Side-chain changes in a minibinder designed against cytosine deaminase

Target, cytosine deaminase: MAPHDLPEPRMITTPDYQALLQTAIAEARQGLAEGGVPIGAALYHNDGRLLGCGHNRRVQEGDPSVHGETDAFRKAGRQRRYQDTIMVTTLAPCWYCSGLVRQFNIGTVVVGESRTFQGGIDWLRENGVNVIDLDSQECVDLLGGFIAQYPEIWNEDIGE

Starting binder, 63 residues: RKPFKMDDIEIDENMSFEELKEAAKALGAEFRREFKRTGDEAVRDRHIELADRIIELPEKYLQ

A model of the two together, with the target as the first chain:
Amino acid sequence: MAPHDLPEPRMITTPDYQALLQTAIAEARQGLAEGGVPIGAALYHNDGRLLGCGHNRRVQEGDPSVHGETDAFRKAGRQRRYQDTIMVTTLAPCWYCSGLVRQFNIGTVVVGESRTFQGGIDWLRENGVNVIDLDSQECVDLLGGFIAQYPEIWNEDIGE
Amino acid sequence: RKPFKMDDIEIDENMSFEELKEAAKALGAEFRREFKRTGDEAVRDRHIELADRIIELPEKYLQ
């Protein structure tokens, strides 16, 4: 039954993206507990090592340039290459953070949801980034609850 | 200052909103360091639980 051909290389493991998303969710909930916008992110190596994680700090630090993705990226410290990394975020990355992904050739982006804000995920896909949307109702509900209560802060974060 | 933990709901009614926000920041930093050091998912799961407990405190924390 079994063929005698040389075996083809194959992917024998797939990252558990739902488990990686939980780290971004922890950061999002931490951000909310601090009184800020509940958007979290984590940078992982493809081998499962957590390189860094963080959350939006516009409120906490008075610095609108600190998004979940940029916070995770800076907390990861200097990496020599990013092709074998996964940026996990509770919300699809905006144009700014999509640019970060492309500038450093981050290979994979896992988003918790893109219903609240689609950001740059179409542009990322068009440019060869592996974008995985988990369509997490938990992530939608978390950010949606914040937006319902503090729409003015959300509008600031999206330039409105 | 030592990390602040909320294993049970222990609300000091005299804590200001700002004091509770600072306590939340310290707690988060502690869990982040420990999770990165150990990779122990139980640490992350406890972090989520404790953050949720802080979030569900009186509305004054969310304003």

The site centred on a target helix that included Ala19 through Glu34. Along it, the small side chains of Ala26 and Ala33 lay among longer polar and charged ones, including Gln22, Glu27, Arg29 and Gln30. Beside the helix, target Leu50 led into a strand carrying Leu51, Gly52, Cys53 and His55. Every structure and every verdict on binding here came from prediction, and none from measurement.

The starting binder met this surface with two helices. On its first helix, Ala24 lay against target Ala33 and Glu34, Arg32 formed a salt bridge with target Glu27, and Phe35 and Lys36 reached target Leu50 and Leu51, respectively. On its second, Arg44, His47, Ile48, Ala51, Asp52, Ile54 and Ile55 followed the target helix, with Asp52 forming a salt bridge to target Arg29. Each variant was made from the best design so far, the incumbent, and compared with it.

1. R44K ranked far worse than the starting design. Arg44, on the binder's second helix, had packed against target Gln22 and Thr23 and hydrogen-bonded to Thr23 and the backbone of Ala19. With lysine there, the binder could not be placed on the target with confidence. Lysine keeps the positive charge but lacks arginine's broad, flat array of hydrogen-bond donors, so charge alone was apparently not what this position supplied.

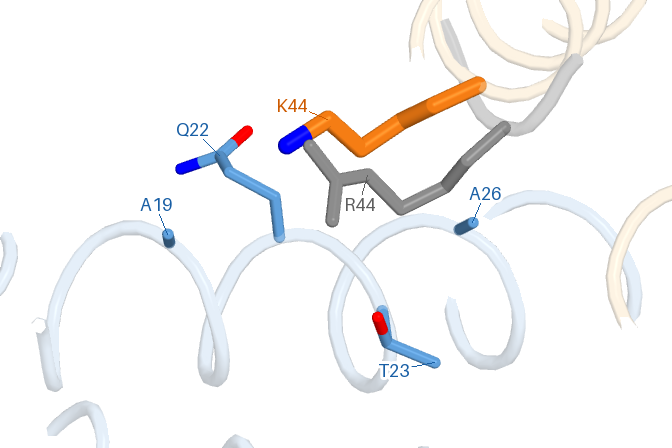
R44K laid onto the earlier design's pose, with the old side chain in gray, the new one in orange and target Ala19, Gln22, Thr23 and Ala26 in blue. These views use one predicted model apiece and draw its polar contacts as dashes; the description keeps to bonds found in a majority of the models.

2. A24L+K25I+E41D+I54K came out far behind in the prediction. Besides its packing, binder Ala24 had made a backbone hydrogen bond to target Gln30, and binder Ile54 had rested on target Ala33. Binder Lys25 and Glu41 had only grazed the target. No reliable complex emerged for the variant. Extra bulk at position 24 and a charge in place of the nonpolar Ile54 were both plausible causes, but the variant could not separate them.

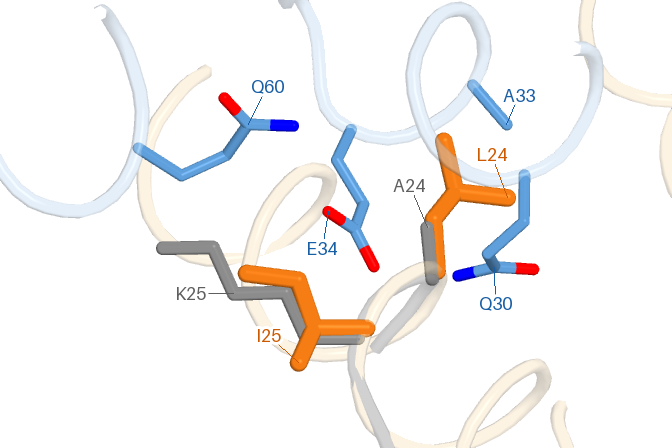
A24L and K25I superimposed on the earlier pose, near target Gln30, Ala33 and Glu34.

3. With A24R alone, the modelled interface deteriorated sharply, and the starting design remained the incumbent. Alanine had sat close enough to the target helix for its own backbone to bond to target Gln30, whereas the arginine variant had no dependable docking arrangement. Target Glu34 might look like an inviting partner for a positive charge, but there was probably too little room for so long a side chain.

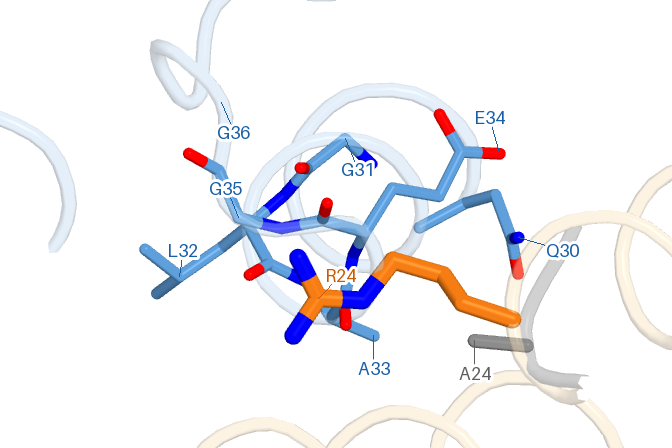
A24R laid onto the earlier pose, beside the target stretch from Gln30 to Gly36.

4. P58K ranked far higher and became the incumbent. Pro58, late in the binder's second helix, had made no consistent contact with the target, while lysine hydrogen-bonded to the backbone of target Ala33. Carbonyl groups near the end of a helix often lack partners and suit a positively charged donor. Removing proline may also have made the binder's own helix more regular.

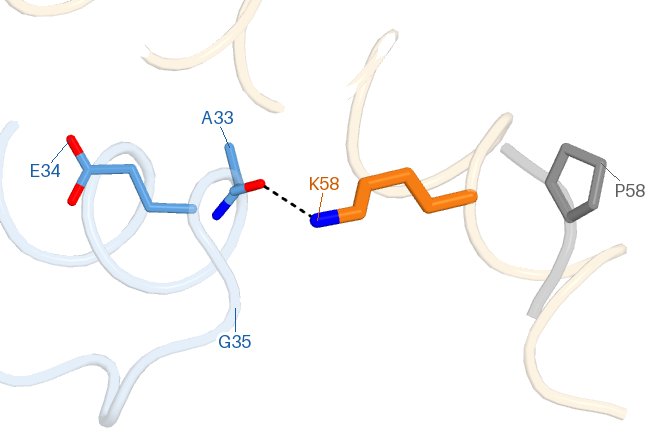
P58K with target Ala33, Glu34 and Gly35.

5. The substitution I48T left the ranking about where it was and was not kept. In the middle of the binder's second helix, Ile48 had packed against target Ala26, and the smaller, more polar threonine only brushed target Ala26 and Arg29. Loosening this contact seemed to cost little, a reminder that a residue can touch the target without being decisive.

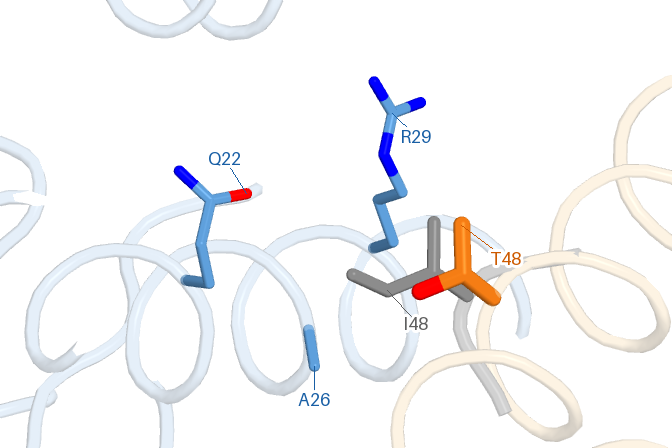
I48T opposite target Gln22, Ala26 and Arg29.

6. E41Q was predicted to weaken binding, so the binder retained Glu41. This glutamate, near the start of the second helix, had only a marginal contact with target Ala19, and glutamine had no lasting contact at all. The contacts did not explain the loss. A negative charge can stabilise the first turn of a helix, which offered one possible reason within the binder itself.

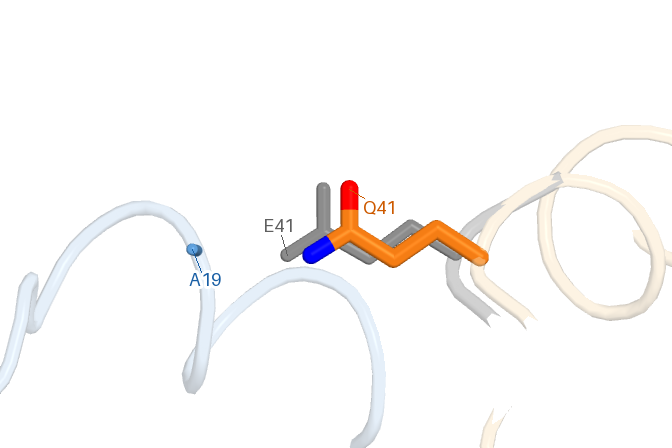
E41Q and target Ala19.

7. K58R ranked about level with the incumbent, and Lys58 stayed. Arginine made the same hydrogen bond to the backbone of target Ala33 that lysine had made. Either long, positively charged donor therefore appeared to serve at binder position 58, although exchanging the same two residues at position 44 had been very costly. Whether a substitution is conservative depends on its surroundings.

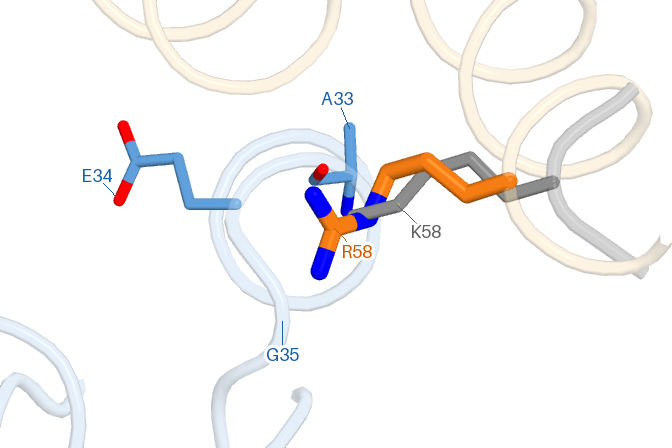
K58R next to target Ala33, Glu34 and Gly35.

8. R44I ranked lower and was dropped. Isoleucine preserved the packing against target Gln22 and Thr23 but could not reproduce arginine's hydrogen bonds to Ala19 and Thr23. Elsewhere, binder Lys36 lost its hydrogen bonds to the backbones of target Leu51 and Lys75. These polar losses may together have accounted for the decline. Unlike lysine, isoleucine still gave a defined complex, suggesting that nonpolar packing could do part of the job at position 44.

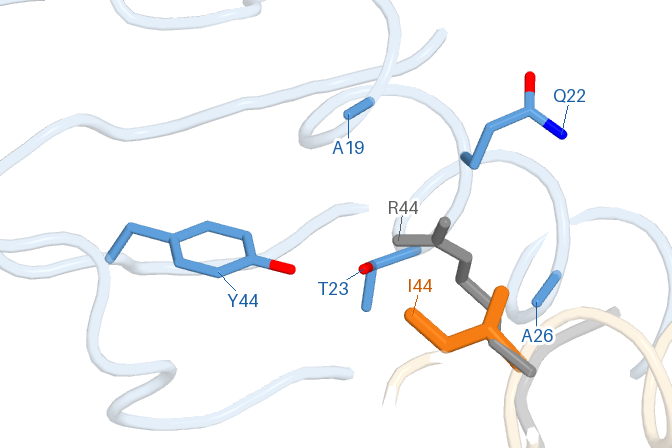
R44I among target Ala19, Gln22, Thr23, Ala26 and Tyr44.

9. L27F+I48Y+I55P+L62F fell far behind the incumbent. Binder Ile48 had lain on target Ala26, and binder Ile55 on target Arg29, Leu32 and Ala33, while the two leucines had scarcely reached the target. The prediction offered no trustworthy placement for the variant. Proline could have distorted the second helix where it met the target, and the larger aromatic rings could have crowded the interface, but no single substitution could be blamed.

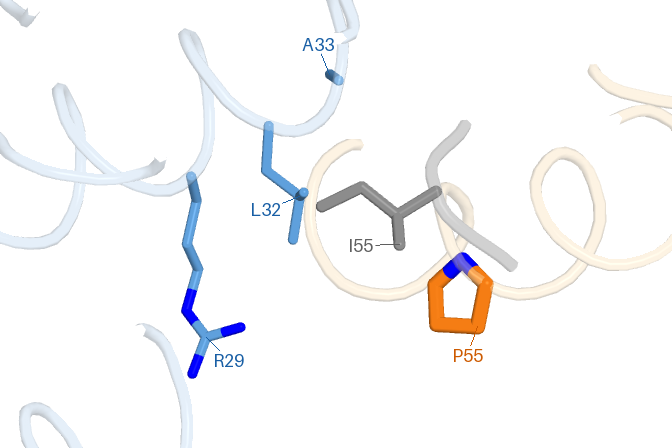
I55P overlaid on the earlier pose, with target Arg29, Leu32 and Ala33.

10. A24N ranked far lower. The backbone hydrogen bond to target Gln30 and the packing on target Ala33 and Glu34 gave way to a complex too uncertain to interpret. Asparagine is neutral and much smaller than arginine, so even a modest polar enlargement seemed more than this closely approaching part of the binder's first helix could accommodate.

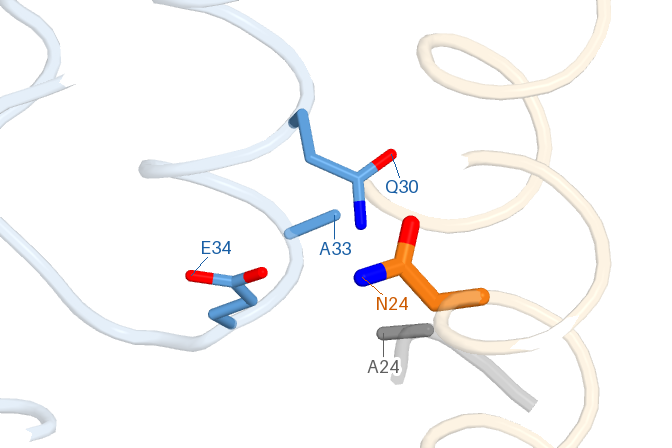
A24N with target Gln30, Ala33 and Glu34.

11. For F31Y+F35Y+A42E+E56K, the modelled interface deteriorated severely. On the binder's first helix, Phe31 had covered target Ala26 and Glu27, and Phe35 had covered target Thr23 and Leu50. Binder Ala42 and Glu56 had no regular partners on the target. The variant found no convincing bound position. Burying tyrosine hydroxyls without hydrogen-bond partners would be costly, although the accompanying charge changes could also have contributed.

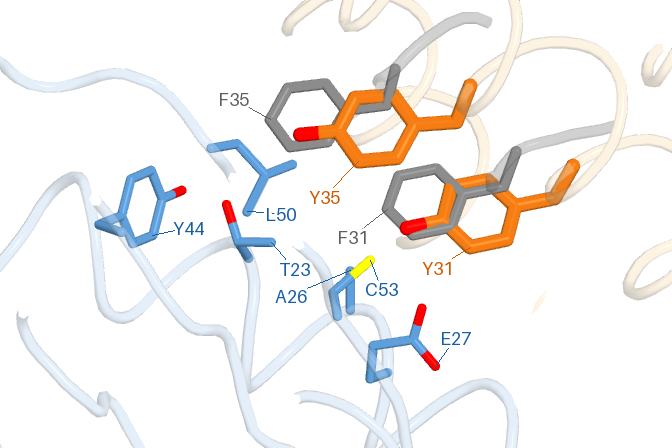
F31Y and F35Y near target Thr23, Ala26, Glu27 and Leu50.

12. M15S+A26E+A29E+K36F came out roughly even, leaving the P58K design as the incumbent. Binder positions 15, 26 and 29 did not engage the target before or after. At position 36, lysine's hydrogen bonds to the backbones of target Leu51 and Lys75 were replaced by phenylalanine packing on target Leu50, Gly52 and Cys53. Binder Arg32 also lost its salt bridge to target Glu27 and its hydrogen bond to His55, while escaping the nearby like charge of target Arg57. Gains and losses may have cancelled.

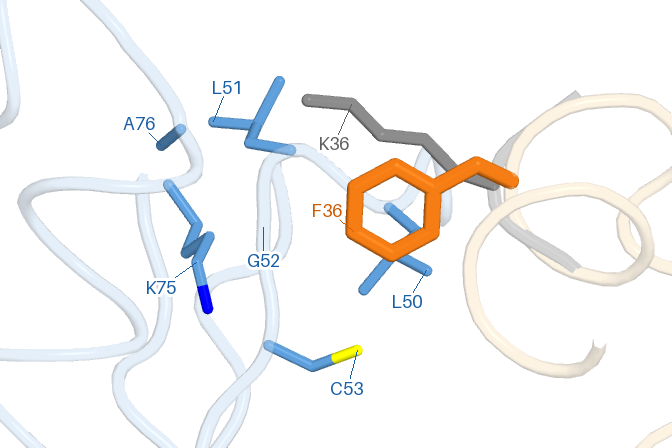
K36F beside target Leu50, Leu51, Gly52, Cys53 and Lys75.

13. K21I was predicted to strengthen binding and was carried forward. Lys21, on the binder's first helix, had made no persistent target contact, whereas isoleucine packed against target Glu34. Binder Lys58 also gained a hydrogen bond to the backbone of target Leu32. Glutamate has a nonpolar stem beneath its charged tip, and covering it may have helped seat the binder at this end of the target helix.

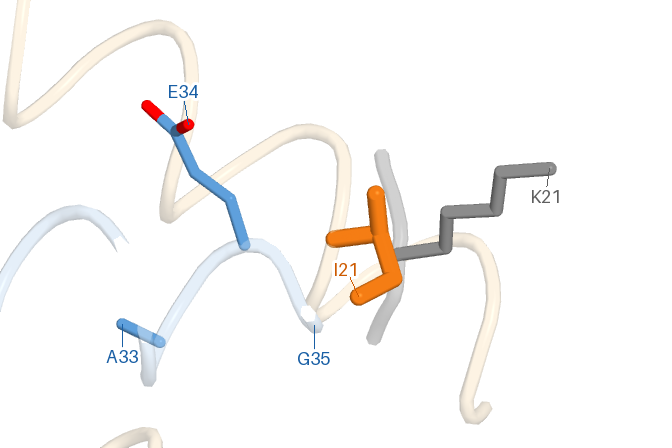
K21I alongside target Ala33, Glu34 and Gly35.

14. F35L+K36M+R44V+A51M came out ahead, and all four substitutions entered the incumbent. On the binder's first helix, Leu35 kept phenylalanine's contacts with target Thr23 and Leu50, and Met36 traded lysine's hydrogen bonds for packing on target Leu50 and Leu51. On the second, Val44 retained only the contact with target Gln22, while Met51 extended beyond alanine's contact with target Arg29 to reach Gln30 and Ala33. Binder Lys25 and Arg32 gained packing on target Glu34 and Lys75, respectively, while binder Ala24 and His47 lost theirs on target Glu34 and Gln30. Broader nonpolar contact may have outweighed the lost hydrogen bonds, but the credit belonged to the set, and valine itself was not shown to help.

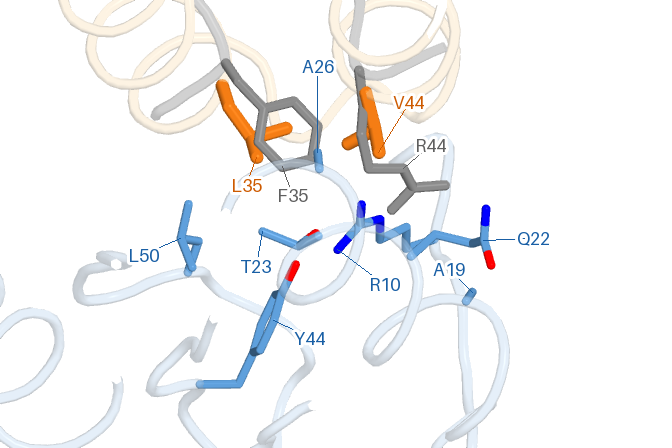
R44V and F35L with target residues including Ala19, Gln22, Thr23 and Leu50.

15. A24N, now made in the new incumbent, again ranked far worse. Binder Ala24 had still bonded through its backbone to target Gln30 and packed on target Ala33, and asparagine once more left the binder without a credible placement. The same result in two backgrounds supported the inference that this position had little room to spare.

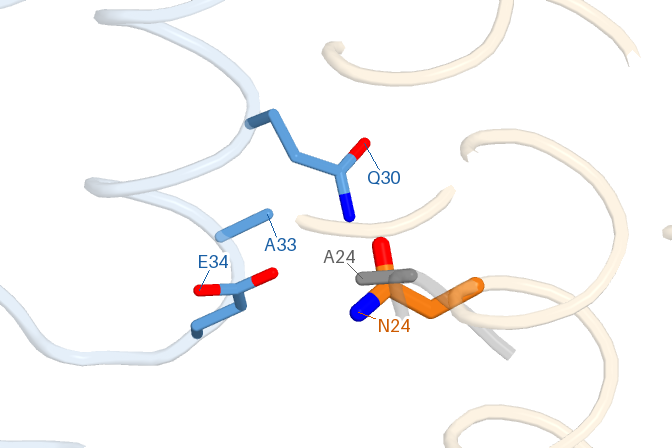
A24N facing target Gln30, Ala33 and Glu34.

16. G39Q made no appreciable difference to the ranking and was not adopted. Gly39, in the loop between the binder's two interface helices, had no stable target contact. Glutamine packed against target Arg49 and Leu50 and hydrogen-bonded to the Leu50 backbone, while binder Leu35 lost its packing on target Thr23. That loss, or the cost of replacing a flexible glycine in a turn, may have offset the new contacts.

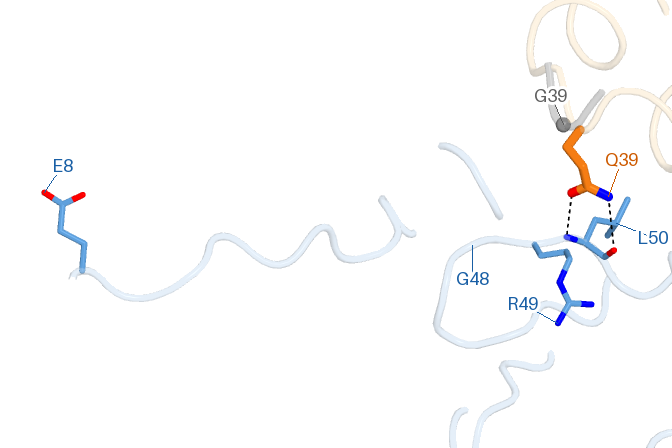
G39Q near target Glu8, Gly48, Arg49 and Leu50.

17. A24G+E41R+M51G+I55L ranked far lower, and the incumbent stood. Binder Ala24, Met51 and Ile55 had all converged on target Ala33, while binder Glu41 had just skimmed target Ala19. The variant's contacts could not be assigned with confidence. The glycines removed packing surface and may have destabilised both helices, but the charge reversal at position 41 and the altered branching at position 55 could not be ruled out.

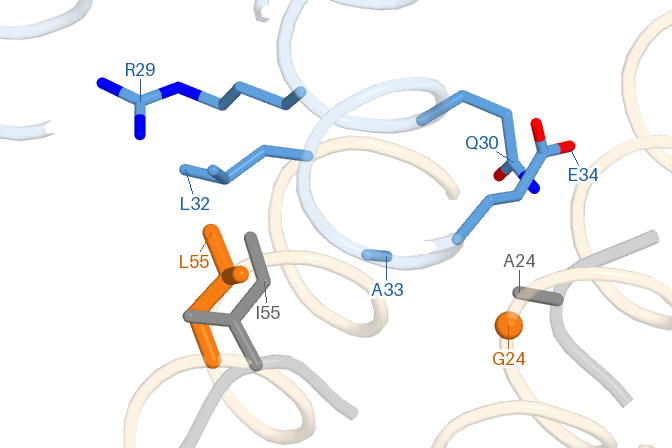
I55L and A24G placed on the earlier pose, with target Arg29, Gln30, Leu32, Ala33 and Glu34.

The best design overall was variant 14, which carried K21I+F35L+K36M+R44V+A51M+P58K relative to the start. It ranked far better than the starting binder, and its interface was predicted with confidence.

Final binder: RKPFKMDDIEIDENMSFEELIEAAKALGAEFRRELMRTGDEAVVDRHIELMDRIIELKEKYLQ

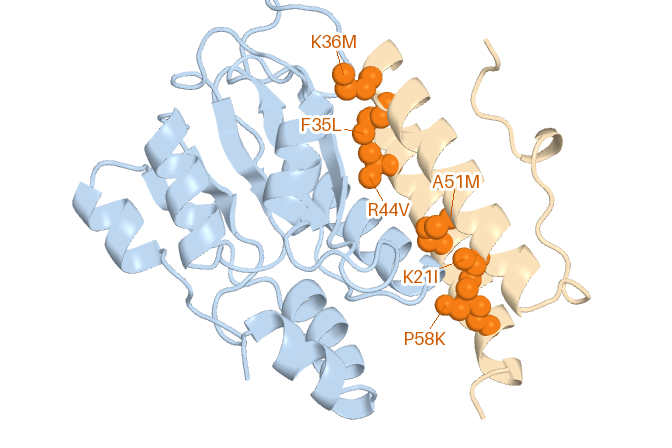
The whole final complex, with the target in pale blue, the binder in pale orange and the side chains that differ from the start as orange spheres.

The predictions favored a binder that fitted closely around the end of the target helix at Leu32, Ala33 and Glu34. That meant alanine at binder position 24, nonpolar side chains at 21, 51, 54 and 55, and lysine or arginine at 58 to reach the target backbone. Among the gains, only those from Ile21 and Lys58 were shown by single substitutions. Along the rest of the site, the best model used hydrophobic packing from binder Phe31, Leu35, Met36, Val44 and Ile48, although position 48 tolerated threonine. It also kept polar links from binder Arg32, His47 and Asp52 to target Glu27, Gln30 and Arg29, respectively, none of which was tested by substitution.

The predictions disfavored larger side chains at binder position 24, glutamine in place of Glu41, and lysine or isoleucine as a lone replacement for Arg44, which gave way to valine only alongside other packing changes. Combinations that put proline or glycine into the contacting helices, or tyrosines at positions 31 and 35, also ranked far lower, and extra contacts from loop position 39 brought no predicted benefit.